# Edits to a minibinder against a Bifidobacteriaceae GNAT acetyltransferase

The starting design is a 79-residue minibinder that rests its second and third helices against a GNAT-family acetyltransferase from Bifidobacteriaceae.

Target sequence: MKNIEIKKLDYLEAKDNMNIILDLYLKAFPKELDRIDNVRERILDSLRYNNSALLLVATMNNRIIGVLYGIELLQDNWYAHQIKPFLSENYDWFNQSLELNELFVDTEFQHLGVGSALMKKVENLELYKTIILSTKKDDNAVALDFYNKLGYSLLTDNWKSYYGPIYCVLYKKF

Starting design: MKELLEEAKILVAIAEKEFGPYFDKEVRRELKKVRKRADKVSEDDEEAIDELFAMFNGVIDFAIFKQPELADELNKLKR

Folding the sequences together gives this model.
Amino acid sequence: MKNIEIKKLDYLEAKDNMNIILDLYLKAFPKELDRIDNVRERILDSLRYNNSALLLVATMNNRIIGVLYGIELLQDNWYAHQIKPFLSENYDWFNQSLELNELFVDTEFQHLGVGSALMKKVENLELYKTIILSTKKDDNAVALDFYNKLGYSLLTDNWKSYYGPIYCVLYKKF
Amino acid sequence: MKELLEEAKILVAIAEKEFGPYFDKEVRRELKKVRKRADKVSEDDEEAIDELFAMFNGVIDFAIFKQPELADELNKLKR
């Protein structure tokens, strides 16, 4: 029986595997071609210069079949700046929080628990008091059910960035 | 609609050329995304052009947040 193996990549490993990772990204999100350069730059820059950046890959038979990427939630970050109006003032959101920026699984390997395994690996690192993320509100029941079953709570279902669809902001405290 | 799209492209170009050296990487990365979007928007698509200005204005607001001393100059670029 084949095991899913999850490992953390450093900057050089990410650089060496970046084309494979981006091919998987486009397979999962075929309409997001114009984001490829942004995703590449964000991951590589953060891993090179930011010790709190996290890149996990799930492998089966030495093939990358899933990816998780996140960074520390910092007040000055693009994501944090936009969701700040929804963050309650009675909780220290900027203390040991992970903003989970990417989670995708090879469409040929879905239903094997790869996404769940990646998320549980992050949680088992025990590095974070909070994980926060966003996912589309509409036409996205599979993803919303996924996070709900992992124990994620809804912060808002009405966040719209400057463009694009409405997002749900989800979080889990540890 | 052609005039509006040209205005958006000009504003993005000004932001990149005049202020790009002062922006941090995250601001520059998001501004590059606006430029790429502007290159793909049809001049006949009013909704897409409105979104492009909203996207650009959001990046400018973020740039001001990062460097408030540039607010007066950067606010002149917003629509």
């Amino acid at each position: 029986m084949k095991n899913i193996e999850i490992k953390k990549l450093d900057y050089l490993e990410a650089k060496d595997n970046m084309n494979i990772i981006l091919d998987l990204y486009l397979k999962a999100f075929p309409k997001e071609l114009d984001r490829i350069d942004n995703v590449r730059e964000r991951i590589l820059d953060s891993l090179r210069y930011n010790n709190s950046a996290l890149l996990l890959v799930a492998t089966m038979n030495n093939r990358i079949i899933g990816v998780l990427y996140g960074i520390e939630l910092l007040q000055d970050n693009w994501y944090a700046h936009q969701i700040k109006p929804f963050l309650s003032e009675n909780y220290d959101w900027f203390n040991q929080s992970l903003e989970l920026n990417e989670l995708f699984v090879d469409t040929e390997f879905q239903h094997l628990g790869v996404g769940s395994a990646l998320m549980k690996k992050v949680e088992n690192l025990e590095l974070y008091k909070t994980i926060i993320l966003s996912t589309k509100k509409d036409d996205n029941a599979v993803a919303l059910d996924f996070y709900n079953k992992l124990g994620y709570s809804l912060l808002t279902d009405n966040w719209k960035s400057y463009y694009g669809p409405i997002y749900c902001v989800l979080y889990k405290k540890f | 609609m052609k005039e509006l799209l040209e205005e958006a492209k000009i504003l993005v170009a000004i932001a990149e050329k005049e202020f790009g050296p002062y922006f941090d990487k995250e601001v520059r990365r998001e501004l590059k995304k606006v430029r790429k979007r502007a290159d793909k928007v049809s001049e006949d698509d009013e909704e897409a052009i409105d979104e492009l200005f909203a996207m650009f204005n959001g990046v400018i607001d973020f740039a001001i947040f990062k460097q408030p001393e540039l607010a007066d100059e950067l606010n002149k670029l917003k629509r």

Helix 2 faces a charged stretch of the target from D34 to D45 and also reaches its W78. Helix 3 brings mostly nonpolar side chains to the target's W78, H81 and Y163. All structures, and every gain, loss or lack of change described here, are computational estimates rather than measurements. Each design is compared with the working design, the best so far.

## R37->A, M55->E and K66->Y

Introduced together, R37->A, M55->E and K66->Y are a major setback for predicted binding. No reliable pose emerges, so only the former contacts are known: a salt bridge to the target's D34, packing against its Y163 and a hydrogen bond to its D76 backbone, respectively.

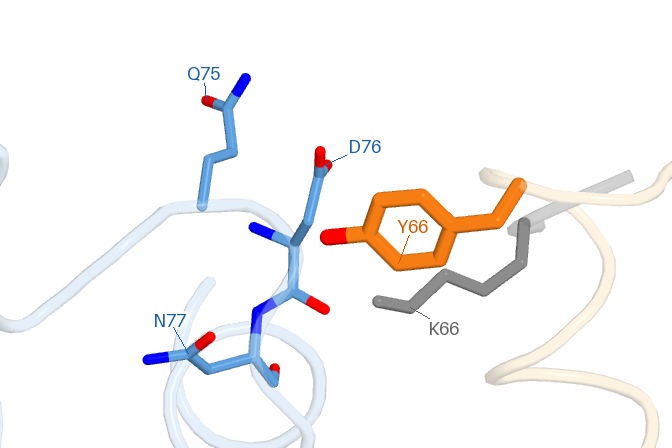
K66->Y overlaid on the earlier pose near target Q75, D76 and N77, with the old side chain gray, the new one orange and target residues blue. Only one of the repeated predictions is pictured each time, with dashes for its possible hydrogen bonds; the description keeps to bonds found in a majority of the models.

## V59->L and F62->L

With V59->L and F62->L, predicted binding deteriorates sharply. Both original residues lie against the target's W78, with F62 also meeting its N77 and H81. The variant cannot be placed with confidence, which suggests that this patch needs shape as well as hydrophobicity.

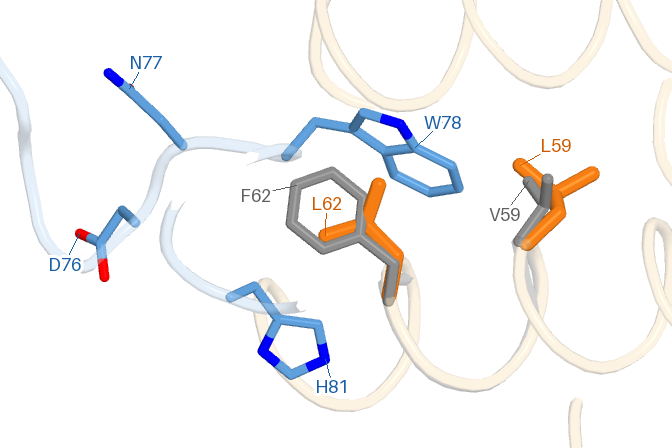
F62->L and V59->L overlaid on the earlier pose near target N77, W78 and H81.

## E26->S, R29->V and V59->R

Against the target, E26->S, R29->V and V59->R make for a far worse predicted binder. The edits shorten side chains that reach the target's W78 and D45, and put a charge where valine meets W78. Any could explain the uncertain pose.

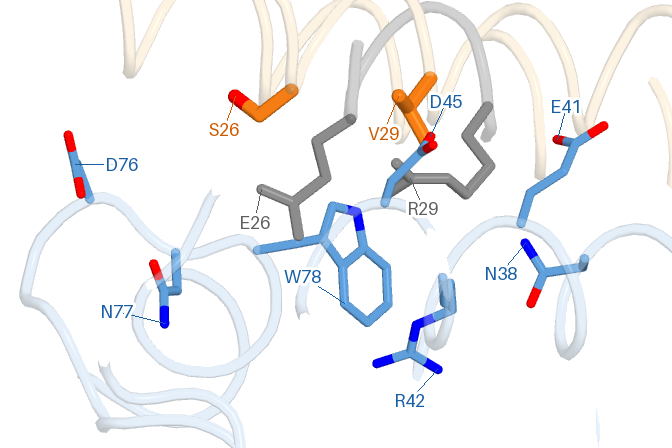
R29->V and E26->S with target R42, D45, N77 and W78.

## K25->G, G58->I and F62->W

The K25->G, G58->I and F62->W variant's engagement with the target likely fades severely, and no dependable pose is found. Glycine removes the side chain touching the target's D45 and may loosen helix 2, while the other edits may crowd its W78.

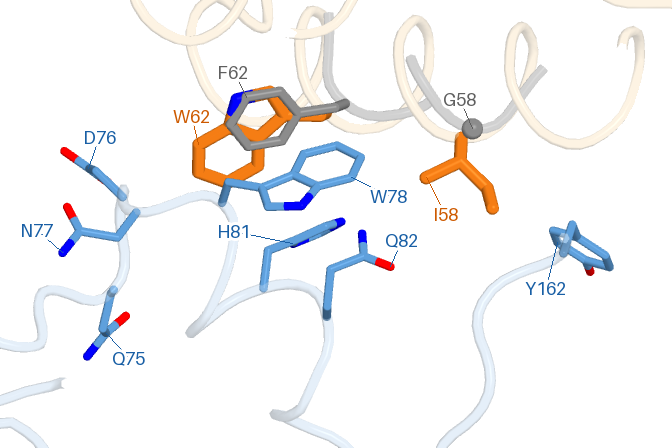
F62->W and G58->I with target W78, H81, Q82 and Y162.

## R29->F and E51->S

In this binder, R29->F and E51->S are neutral for predicted binding. F29 gives up arginine's salt bridge to the target's D45 but lies against its E41 and R42. S51 hydrogen-bonds to the target's Y162 backbone, where glutamate only grazed Y163 and G164. Gains and losses may cancel, and the starting design is retained.

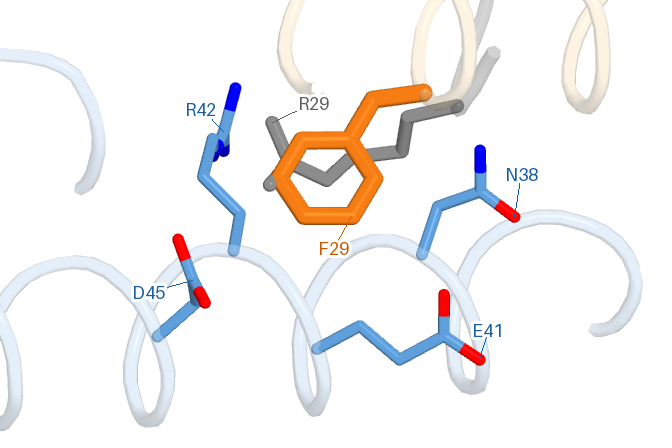
R29->F with target N38, E41, R42 and D45.

## K25->G, E26->Q and F62->W

With K25->G, E26->Q and F62->W, predicted binding falls steeply and the pose is unresolved. E26 originally hydrogen-bonds to the target's W78 backbone. Since K25->G and F62->W also occur in an earlier poor design, suspicion falls more on them than on the glutamine.

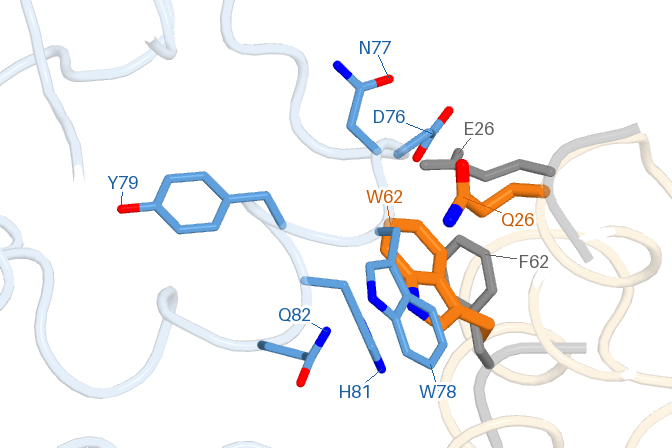
F62->W and E26->Q overlaid on the earlier pose near target N77, W78 and H81.

## E30->D and A54->I

E30->D and A54->I make for a much weaker predicted binder, without a trustworthy pose. Aspartate may fall short of the target's W78, which E30 touches. Branched isoleucine may fit poorly where alanine just brushes the target's Y162.

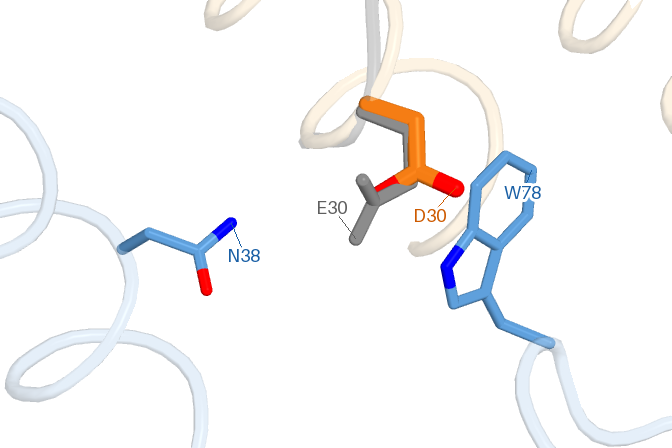
E30->D overlaid on the earlier pose near target N38 and W78.

## K36->R

The K36->R variant's engagement likely remains steady. Arginine keeps lysine's salt bridge to the target's D37 and adds some packing there, so either positive side chain seems adequate. The edit is not kept.

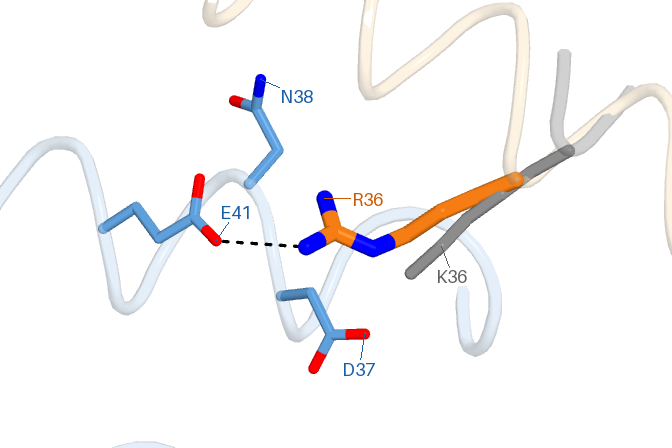
K36->R with target D37, N38 and E41.

## K33->E

Introduced into helix 2, K33->E is an improvement for predicted binding. Lysine hydrogen-bonds to the target's Y163 but sits near the like charge of its R35. Glutamate forms a salt bridge with R35 and a hydrogen bond with the target's N38, and turning repulsion into attraction probably helps. The binder's R29 also gains a salt bridge to the target's E41, although R37 loses its own to D34. This becomes the working design.

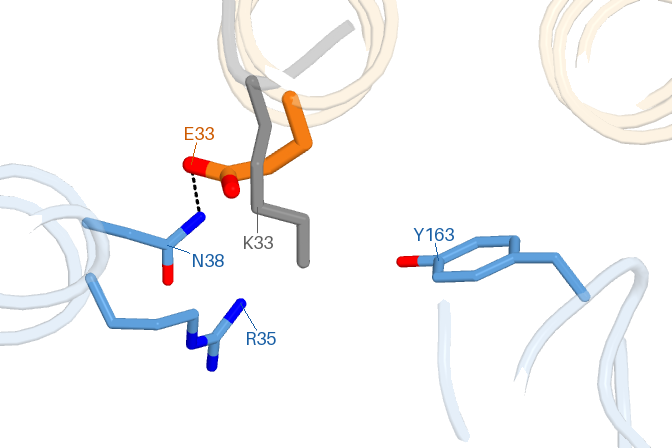
K33->E with target R35, N38 and Y163.

## R29->Q

With R29->Q, predicted binding deteriorates. Arginine spans the target's N38, E41 and R42 and pairs with its E41 and D45, whereas glutamine touches only R42. The binder's E33 also loses its salt bridge. Given the earlier neutral design with phenylalanine, lost coverage may matter as well as lost charge.

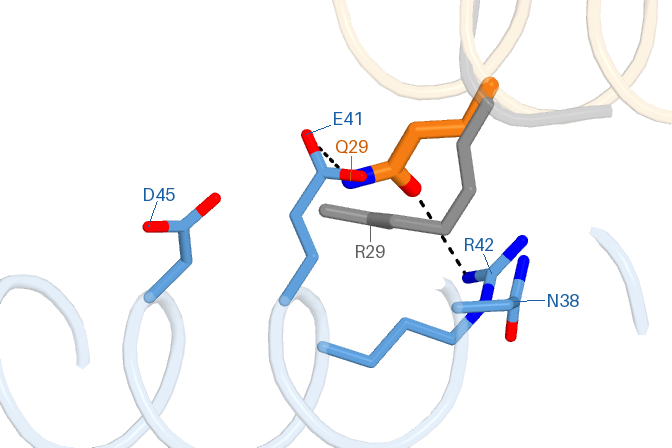
R29->Q with target N38, E41, R42 and D45.

## E33->D

Against the target, E33->D makes for a worse predicted binder. Aspartate keeps the hydrogen bond to the target's N38 but loses the salt bridge to its R35, and the binder's E30 and K36 lose hydrogen bonds. The shorter side chain may suit the surrounding network less well.

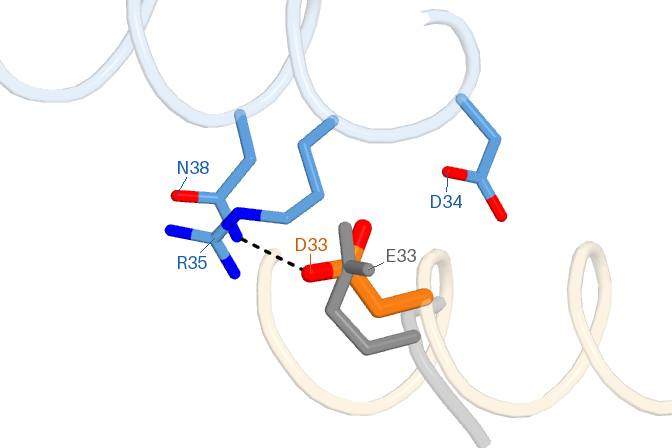
E33->D with target D34, R35 and N38.

## E33->I and F62->W

The E33->I and F62->W variant's engagement likely fades drastically, leaving no credible pose. Isoleucine cannot pair with the target's R35, and tryptophan again enlarges the ring beside its W78 and H81. The effects cannot be separated.

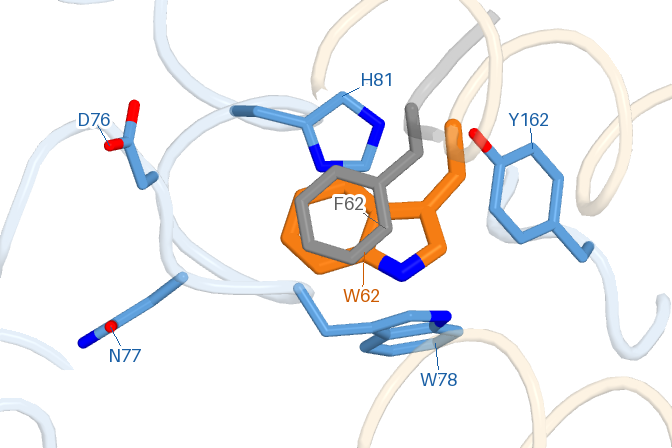
F62->W with target N77, W78, H81 and Y162.

## V59->M and K66->E

Together, V59->M and K66->E are a large setback for predicted binding, and the placement is uncertain. K66 forms a salt bridge with the target's D76, which glutamate would be expected to repel. Methionine may also be too long for valine's place against the target's W78.

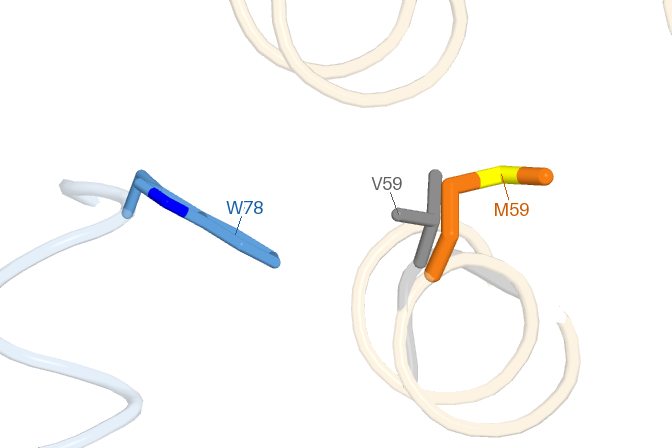
V59->M overlaid on the earlier pose near target W78.

## K32->R, A54->G and G58->N

With K32->R, A54->G and G58->N, predicted binding improves. R32 keeps lysine's salt bridge to the target's E41 and also reaches its D37. N58 hydrogen-bonds to the target's Q82 and rests against its Y162, where glycine made little contact. G54, like alanine, only skims Y162. The new polar contacts plausibly help, though no edit is tested alone, and all three enter the working design.

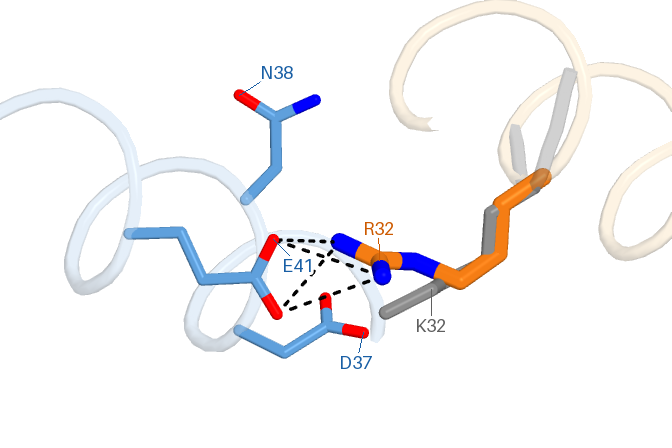
K32->R with target D37, N38 and E41.

## E51->R and F65->V

E51->R and F65->V make for a better predicted binder. R51 stays against the target's Y162 but gives up glutamate's contact with Y163 and its salt bridge to target K160. V65 touches the target's D76 instead of its Q75 and H81. These contacts do not readily explain the gain. Helix 3 may seat better, since N58 now hydrogen-bonds to the target's H81, although the binder's E26 loses its contacts. Both edits are carried forward.

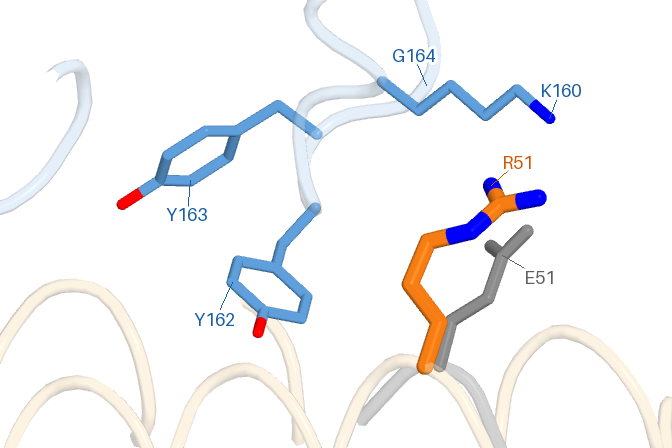
E51->R with target K160, Y162, Y163 and G164.

## E33->D

In this newer background, the E33->D variant's engagement likely fades. Aspartate keeps its links to the target's R35 and N38 this time, but the binder's R32 loses its salt bridge to the target's D37. Losing the R35 pairing therefore cannot explain both aspartate results, and disturbance of neighboring contacts fits better.

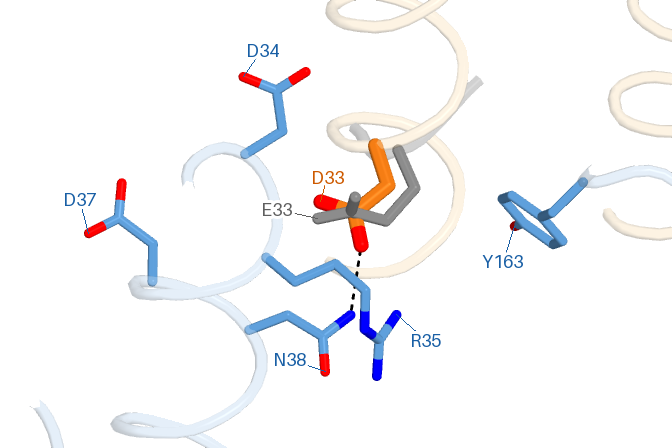
E33->D with target R35, D37 and N38.

## R37->K and G54->L

Introduced together, R37->K and G54->L are neutral for predicted binding. Lysine largely withdraws from arginine's contact with the target's Y163, while leucine meets its Y162 more fully than glycine. These changes may offset each other, and neither is kept.

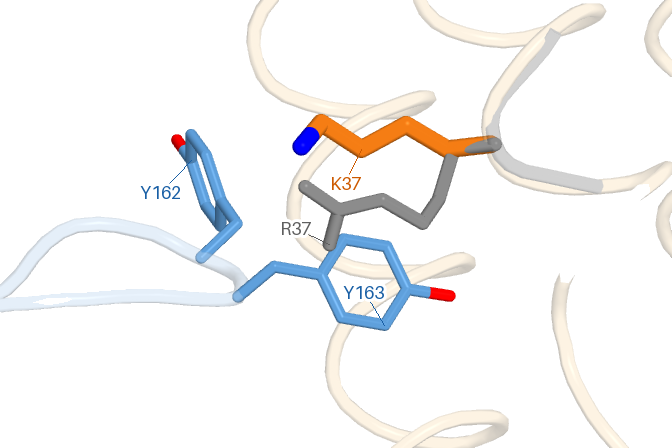
R37->K with target Y162 and Y163.

## The final design and what the target favors

The best design carries K32->R, K33->E, E51->R, A54->G, G58->N and F65->V. It has a confidently modelled interface and is predicted to bind far better than the starting design.

Final design: MKELLEEAKILVAIAEKEFGPYFDKEVRRELREVRKRADKVSEDDEEAIDRLFGMFNNVIDFAIVKQPELADELNKLKR

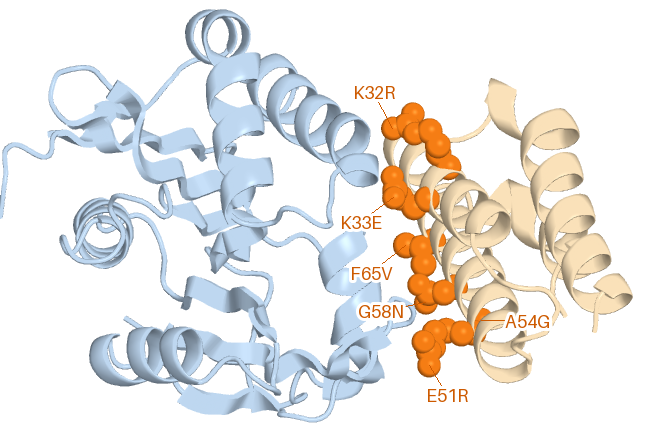
The whole final complex, with the target pale blue, the binder pale orange and side chains that differ from the start as orange spheres.

On helix 2, the predictions favor matched charges. Positive side chains at binder positions 25, 29, 32, 36 and 40 meet the target's D34, D37, E41 and D45, while glutamate at 33 pairs with its R35 and N38. Position 29 appears to need a large side chain, and position 36 accepts lysine or arginine.

On helix 3, they favor keeping V59 and F62 against the target's W78, M55 against its Y162 and Y163, and K66 beside its D76. Asparagine at 58 supplies hydrogen bonds to the target's H81 and Q82, although its benefit is never isolated.

The clearest choices to avoid are lysine or aspartate at binder position 33 and glutamine at 29. Every design altering V59, F62 or K66 is predicted to bind far worse, but always with other edits present, so those positions call for caution without any single substitution being shown to be responsible.